# Side-chain substitutions in a nanobody designed against 3-alpha-(or 20-beta)-hydroxysteroid dehydrogenase

The target is 3-alpha-(or 20-beta)-hydroxysteroid dehydrogenase from Actinomycetota.

Target sequence: MLAAAEAAATQFGGIDIVVNNASALDRSGTEELSMKRYDLMQDINTRGTFLLSKAAIPQLRKAANPHILTLSPPLNLSPVWVGAHLGYTLSKYGMSLCTVGLAEELKADGIAANSLWPRTLIDTAAVRNIIGGASQARTPEIIADAAYAILARPSRECTGNLFIDDEVLAAEGVTDLSGYQRGEGELALDIFVDPA

Starting nanobody, numbered sequentially rather than by an antibody scheme: DVQLVESGGGLVQPGGSLRLSCAASGDVLSLVRAGWYRQAPGKQRELVATIKYSGSTNYADSVKGRFTISRDNAKNTVYLQMNSLRPEDTAVYYCNAYILPRDPGLMEYWGQGTLVTVSS

Computed backbone of the complex, before any changes:
Amino acid sequence: MLAAAEAAATQFGGIDIVVNNASALDRSGTEELSMKRYDLMQDINTRGTFLLSKAAIPQLRKAANPHILTLSPPLNLSPVWVGAHLGYTLSKYGMSLCTVGLAEELKADGIAANSLWPRTLIDTAAVRNIIGGASQARTPEIIADAAYAILARPSRECTGNLFIDDEVLAAEGVTDLSGYQRGEGELALDIFVDPA
Amino acid sequence: DVQLVESGGGLVQPGGSLRLSCAASGDVLSLVRAGWYRQAPGKQRELVATIKYSGSTNYADSVKGRFTISRDNAKNTVYLQMNSLRPEDTAVYYCNAYILPRDPGLMEYWGQGTLVTVSS
């Protein structure tokens, strides 16, 4: 991880943005979840987020508008969410804790740290192959567009946030989200997000 | 497949009481949020009461102090106790719930409605 970050800085002249998007998914209940799968989720989701962010900080400090963006959920402590998929939840909430902690730690450096999470299921390989419900999902472009909107903000003015994708777009004046929907069917909400 | 089935509606005199039930069946891990809406003839559907998984409740001003929403998680059932009923409470009452199945995500469901008539 550290060596890969140094190689990227040498090849491209620095690192301005880090996106922590890699994720392992297993939504098994506690008794069914193997410790191998538990460790994989922790290693990829929480430890991977911490390590990539740690490795990038020296280069981010040199950038004009540095951002760390992590694809992780709001820290919703309702028992219905924490209890549904405990092993997965622990690994994803660790990523969001990195955001909250890094935002404060790096404030003087002007390095932004924010998280982004979808309101609905997103039509990804995980949804198609593991979770189900792709027909009730938005297209991945909504996450990409929300990410672009966040990363375009001045880093010193936008940090420590646990964003929801459609709220980011609404703040940018984008309120018609029908173009992100494959059909006219009802969308399934993503986990960790309370209905209004 | 998930279904919400209301029961308990009927004809009652002003000042009387009714208890509505809404039972969720099918692939139900949890009722994340549930509630009751009502629609009188010629009017828009309006919120009556909601209850979250936490037990937190919310009531329309017109029913506060008279109606009580509750839930039985073991039965996946939500109740609306309606006391001191008035003719203006006459409506079709609809159960609404956001239900978490094992997979995929959280979906909104509606019941078929149960008629409550308050008339002397």

All complexes described here are computed models, and the binding outcomes drawn from them are predictions rather than measurements.

1. The nanobody substitutions Y53M in CDR2 and P104H in CDR3 are together predicted to bind worse than the starting design. Neither sequence can be placed reliably on the target, so there are no contacts to explain the difference. The starting design remains the current lead.

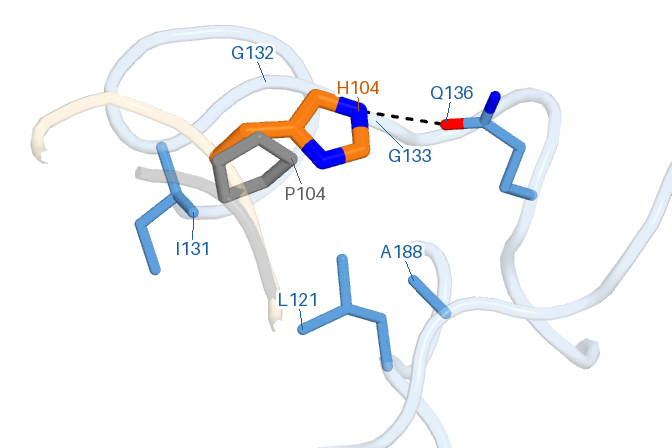
Position 104 in P104H, with the old side chain gray, the new one orange and target residues, including Leu121, Ile131 and Gln136, blue. Dashes in these pictures mark polar contacts in a single prediction; only those that persist from model to model count as bonds in the text.

2. With P104L alone, predicted affinity increases. The nanobody now settles into a defined position, with Leu104 lying against target Gly132. Replacing proline frees the backbone and supplies a longer hydrophobic side chain, either of which may help CDR3 to seat. This variant becomes the current lead.

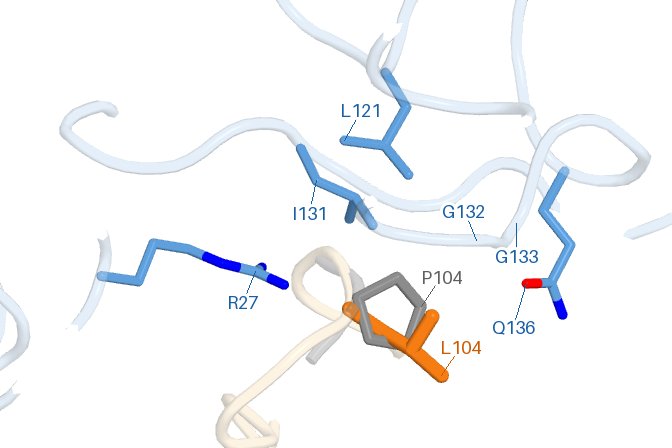
P104L beside target Arg27, Leu121, Ile131 and Gly132.

3. Combining S30I in CDR1 with L100F, L106I and M107Q in CDR3 gives a large predicted loss. In the current lead, Ser30 only grazes target Val80, but Leu100 rests on target Trp81 and Met107 on target Gln136, Glu186 and Ala188. Leu106 covers target Trp81, Leu189 and Pro195 and makes a main-chain hydrogen bond with Leu189. The variant has no dependable binding mode. Reshaping several packed side chains at once may spoil the fit of CDR3, though no single substitution can be blamed.

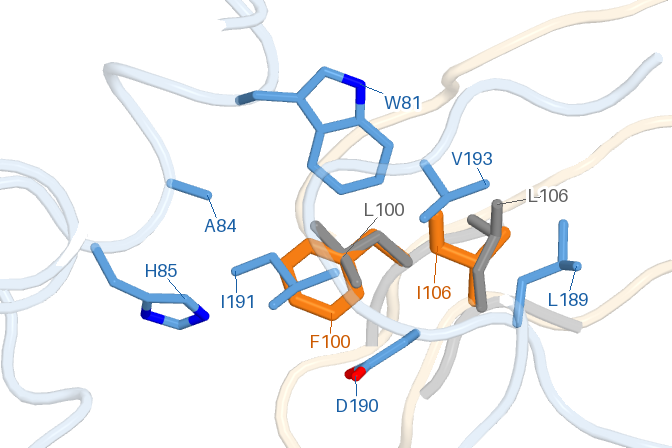
L106I and L100F near target Trp81, Ala84, Leu189 and Ile191.

4. The pair Y53L and L106R is strongly disfavored by the calculation. Tyr53 had lain against target Pro79 and Val80, and Leu106 against target Trp81, Leu189 and Pro195, but the variant no longer docks convincingly. Both patches are nonpolar. Leucine offers the first a smaller surface than tyrosine does, while arginine brings to the second a charge that would be costly to bury.

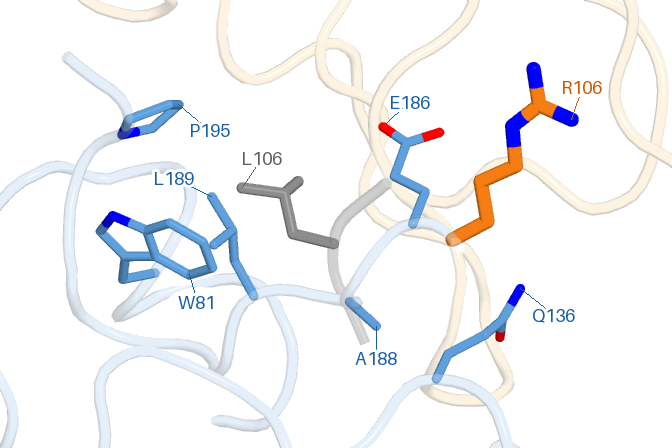
L106R, with the variant laid onto the earlier design's pose, near target Trp81, Glu186, Leu189 and Pro195.

5. The variant carrying Y53F and R102W is predicted to bind far worse. Its placement on the target becomes uncertain. Phenylalanine keeps the ring that met target Pro79 and Val80 and lacks only the hydroxyl, while Arg102 had merely brushed target Arg27 and His85. A rigid indole may be harder for CDR3 to accommodate than a flexible arginine, but the earlier contacts do not account for so large an effect.

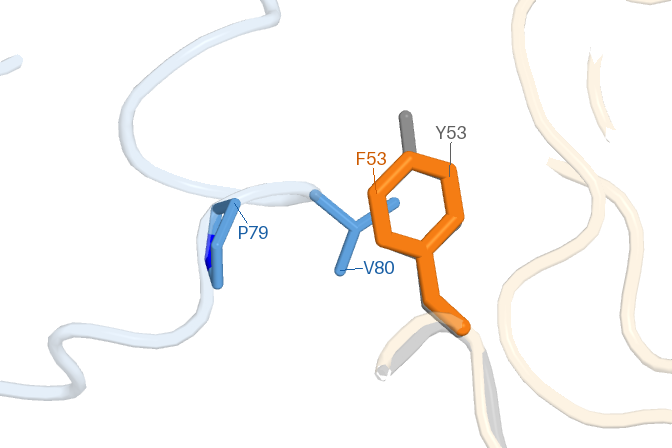
Y53F next to target Pro79 and Val80.

6. Predicted affinity decreases sharply with S30D, R33N, Y53I and L100I. No reliable complex emerges. In the current lead, Arg33 of CDR1 lies along target Pro195 and hydrogen-bonds to the backbone of target Ala196, a reach that the shorter asparagine is unlikely to match. The isoleucines also alter the shapes presented to target Pro79, Val80 and Trp81, and Asp30 puts a charge near target Val80. Any of these could contribute.

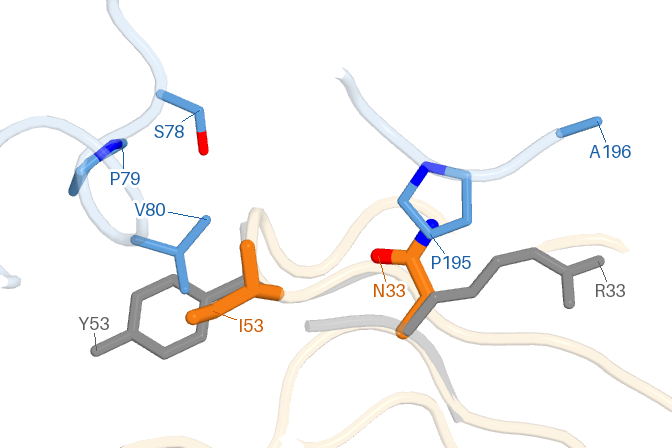
R33N and Y53I, with the variant laid onto the earlier design's pose, near target Pro79, Val80, Pro195 and Ala196.

7. Y98W and L106S, both in CDR3, are predicted to stabilize the complex. Trp98 meets target Leu189 and Pro195 as the tyrosine did, but with a larger ring system. Ser106 gives up the leucine's nonpolar contacts yet keeps the main-chain hydrogen bond to target Leu189, and nanobody Leu104 shifts from target Gly132 toward Ile130. Because positions 98 and 106 shared part of the same patch, the larger residue and the smaller one may complement each other. Both are carried into the current lead.

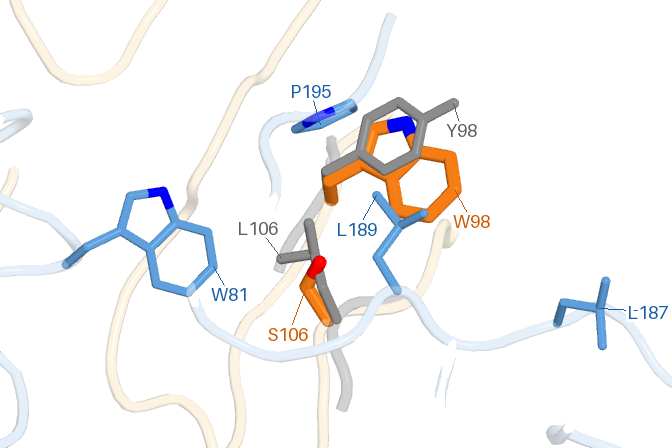
L106S and Y98W beside target Trp81, Leu187, Leu189 and Pro195.

8. Introducing L29Y in CDR1 and L104N in CDR3 results in a predicted loss. Tyr29 retains the leucine's contact with target Ala84 and adds a hydrogen bond to the backbone of target Gly83. Nanobody Asp103 also gains a salt bridge to target Arg27, and nanobody Glu108 no longer sits close to the like charge of target Glu186. However, where Leu104 pressed against target Ile130 and Ile131, Asn104 makes only glancing contacts. The lost hydrophobic packing plausibly outweighs the polar gains, so the current lead is unchanged.

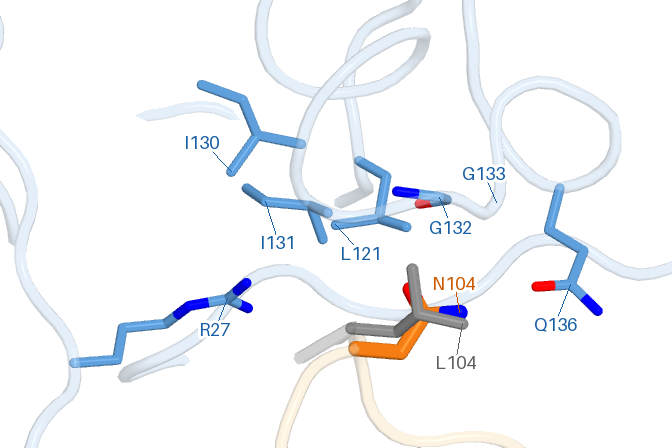
L104N among target Arg27, Leu121, Ile130, Ile131 and Gln136.

9. Y53R together with L100F is predicted to destabilize the complex severely. The model cannot settle on an orientation for this variant. Arginine puts a charge where Tyr53 covered target Pro79 and Val80, and phenylalanine may be too bulky for the place Leu100 occupies against target Trp81. L100F also appeared in variant 3, but it has company both times, so its own effect is unresolved.

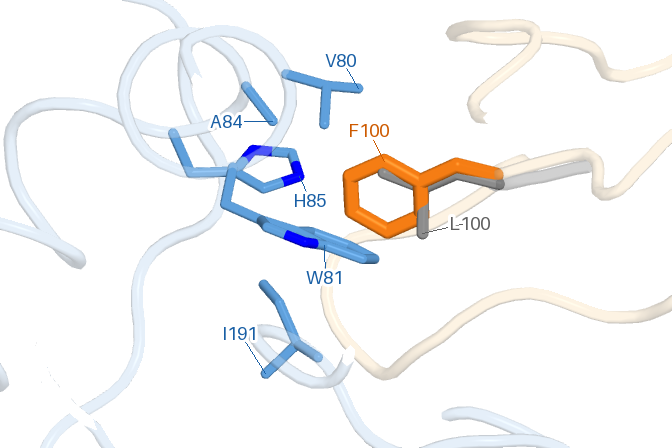
L100F near target Val80, Trp81, Ala84 and His85.

10. The calculation heavily disfavors the set Y53H, W98G, L100Q and R102Y. Again the nanobody has no well-defined position. Glycine removes the whole side chain that covered target Leu189 and Pro195, while histidine and glutamine bring more polar groups to target Pro79, Val80 and Trp81. Arg102 had little contact to lose, so the depletion of nonpolar surface is the more natural explanation.

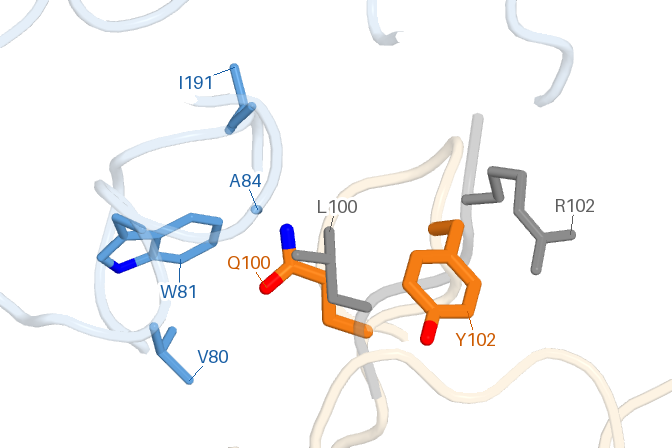
R102Y and L100Q with target Val80, Trp81, Ala84 and Ile191.

11. The single CDR1 substitution V32P is predicted to bind worse. Proline touches target Val80, Trp81 and Pro195 just as valine does, so the contacts do not explain the result. Proline lacks an amide hydrogen and restricts the backbone, which may strain the loop. Val32 is retained.

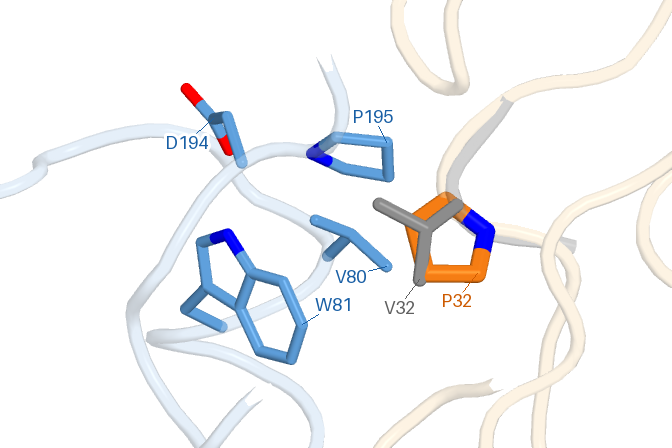
V32P beside target Val80, Trp81, Asp194 and Pro195.

12. G105W and E108N in CDR3 produce a predicted gain. Gly105 had only skimmed the surface, whereas Trp105 lies against target Leu121, Ile131 and Ala188. Asn108 stays near target Glu186 without the glutamate's repulsive charge. Neighboring nanobody residues rearrange: Leu104 leaves target Ile130 and Ile131 for Leu25, Asp103 gains a salt bridge to target Arg27 and a backbone hydrogen bond to target His85, and Val32 loses its packing on target Val80. Filling a hydrophobic site and relieving repulsion are both plausible benefits, though they cannot be separated here. The variant becomes the current lead.

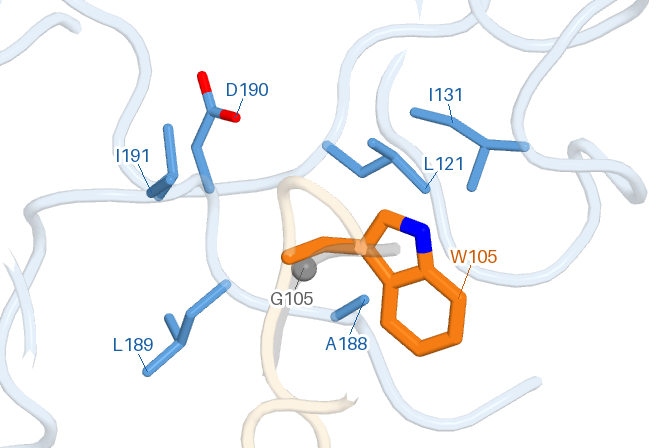
G105W among target Leu121, Ile131, Ala188 and Leu189.

13. With S30G, Y53I, S106G and N108G, predicted affinity decreases steeply. The variant lacks a trustworthy docked structure. Ser30 and Asn108 had made only light contacts, and the hydrogen bond from Ser106 to target Leu189 uses main-chain atoms that glycine also has. The glycines in CDR3 may nevertheless loosen that loop, while isoleucine removes the aromatic ring from target Pro79 and Val80.

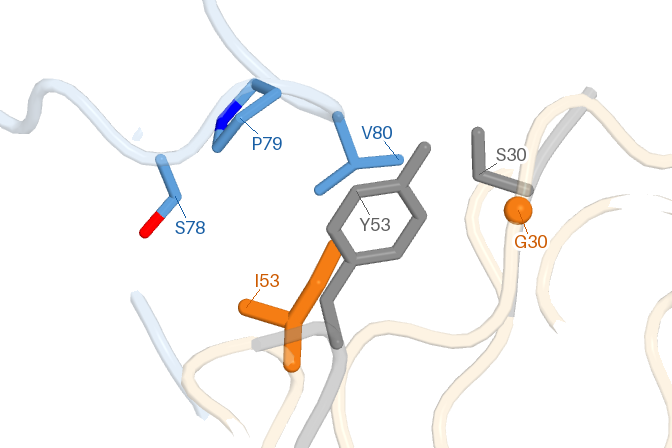
Y53I and S30G near target Ser78, Pro79 and Val80.

14. The calculation favors L29F and S30G in CDR1 combined with T57A and N58D in CDR2. Leu29 had rested on target Ala84, and Phe29 extends across Val80 and Gly83 as well. Nanobody Val32 regains target Val80, and Trp105 reaches target Ile130. Gly30 grazes target Val80 as serine did, and positions 57 and 58 have no lasting target contact before or after. The broader packing of Phe29 is the most evident explanation, although it is not tested alone. The presence of S30G here suggests that it was not by itself responsible for the loss in variant 13. All four substitutions enter the current lead.

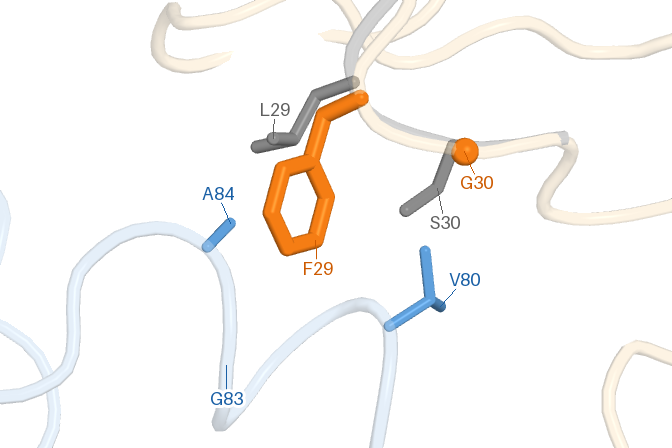
L29F and S30G next to target Val80, Gly83 and Ala84.

15. G30P in CDR1 with L104F in CDR3 is predicted to bind much worse. Phe104 keeps the leucine's contacts with target Leu25, Arg27, His85, Tyr88 and Ile191, including the main-chain hydrogen bond to Ile191. Pro30, like glycine, only brushes target Val80, but its neighbors move: Phe29 slips from target Val80 and Gly83 toward His85, and Val32 also loses Val80. This suggests that proline distorts CDR1, though crowding by Phe104 cannot be excluded.

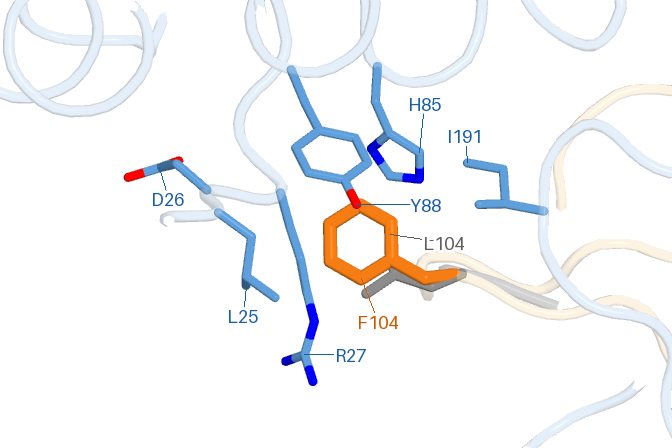
L104F among target Leu25, Arg27, His85, Tyr88 and Ile191.

16. R33T, Y53N, L100N and M107K are jointly predicted to destabilize the complex. Thr33 still meets target Pro195 but lacks the arginine's hydrogen bonds to the backbone of Pro195 and Ala196. Asn53 trades target Pro79 for Ser78 and hydrogen-bonds to the backbone of Val80. Asn100 remains against target Trp81, now as a polar group, and Lys107 keeps target Gln136 but loses Ala188. Nanobody Val32 also loses target Val80 and Pro195, and Leu104 loses target Tyr88. The new hydrogen bond apparently cannot offset these scattered losses, and the current lead stands.

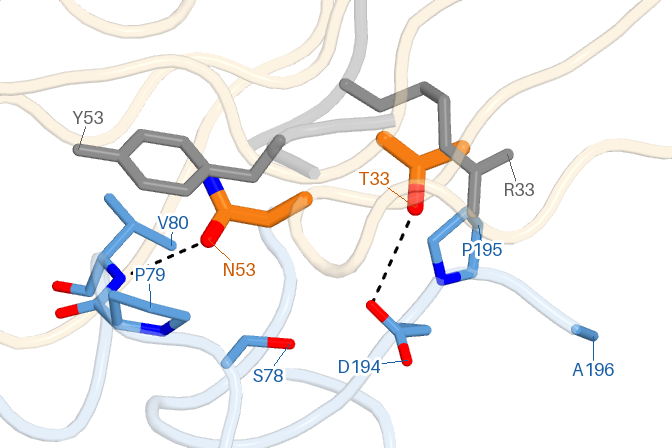
Y53N and R33T with target Ser78, Pro79, Val80, Pro195 and Ala196.

The best design overall is variant 14, which carries L29F, S30G, T57A, N58D, Y98W, P104L, G105W, L106S and E108N. It is predicted to bind far better than the starting nanobody, and its interface is modelled with confidence.

Final nanobody sequence: DVQLVESGGGLVQPGGSLRLSCAASGDVFGLVRAGWYRQAPGKQRELVATIKYSGSADYADSVKGRFTISRDNAKNTVYLQMNSLRPEDTAVYYCNAWILPRDLWSMNYWGQGTLVTVSS

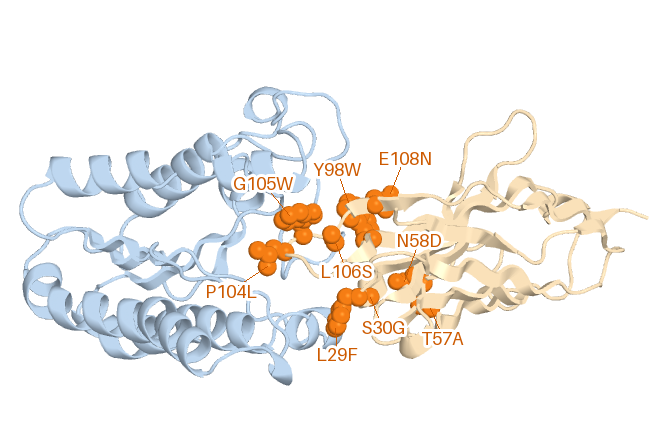
The whole final complex, with the target pale blue, the nanobody pale orange and the side chains that differ from the start as orange spheres.

Against this target, the predictions favor broad hydrophobic coverage supported by hydrogen bonds to the backbone. The target's helical surface from Pro79 to Ala84 is met by aromatic side chains at nanobody positions 29 and 53 and aliphatic ones at 32 and 100. Tryptophan at 98 covers target Leu189 and Pro195, and tryptophan at 105 covers target Leu121, Ile130, Ile131 and Ala188. Leucine at 104 fits among target Leu25, Arg27, His85, Tyr88 and Ile191, while methionine at 107 lies against target Gln136 and Ala188.

The favored polar contacts are a long hydrogen-bond donor at 33 reaching the backbone of target Pro195 and Ala196, an acid at 103 paired with target Arg27, and a neutral residue at 108 beside target Glu186. The main chain at 104 and 106 bonds to target Ile191 and Leu189, and a small serine suffices at 106 when Trp98 is present.

The predictions argue against proline at 32 or 104, and probably against proline at 30, polar residues at 104 and extra glycines in CDR3. Every variant that replaces Tyr53, Leu100 or Arg33 is disfavored as well. Those replacements always come with other substitutions, so keeping these residues is prudent, although none is shown to be individually essential.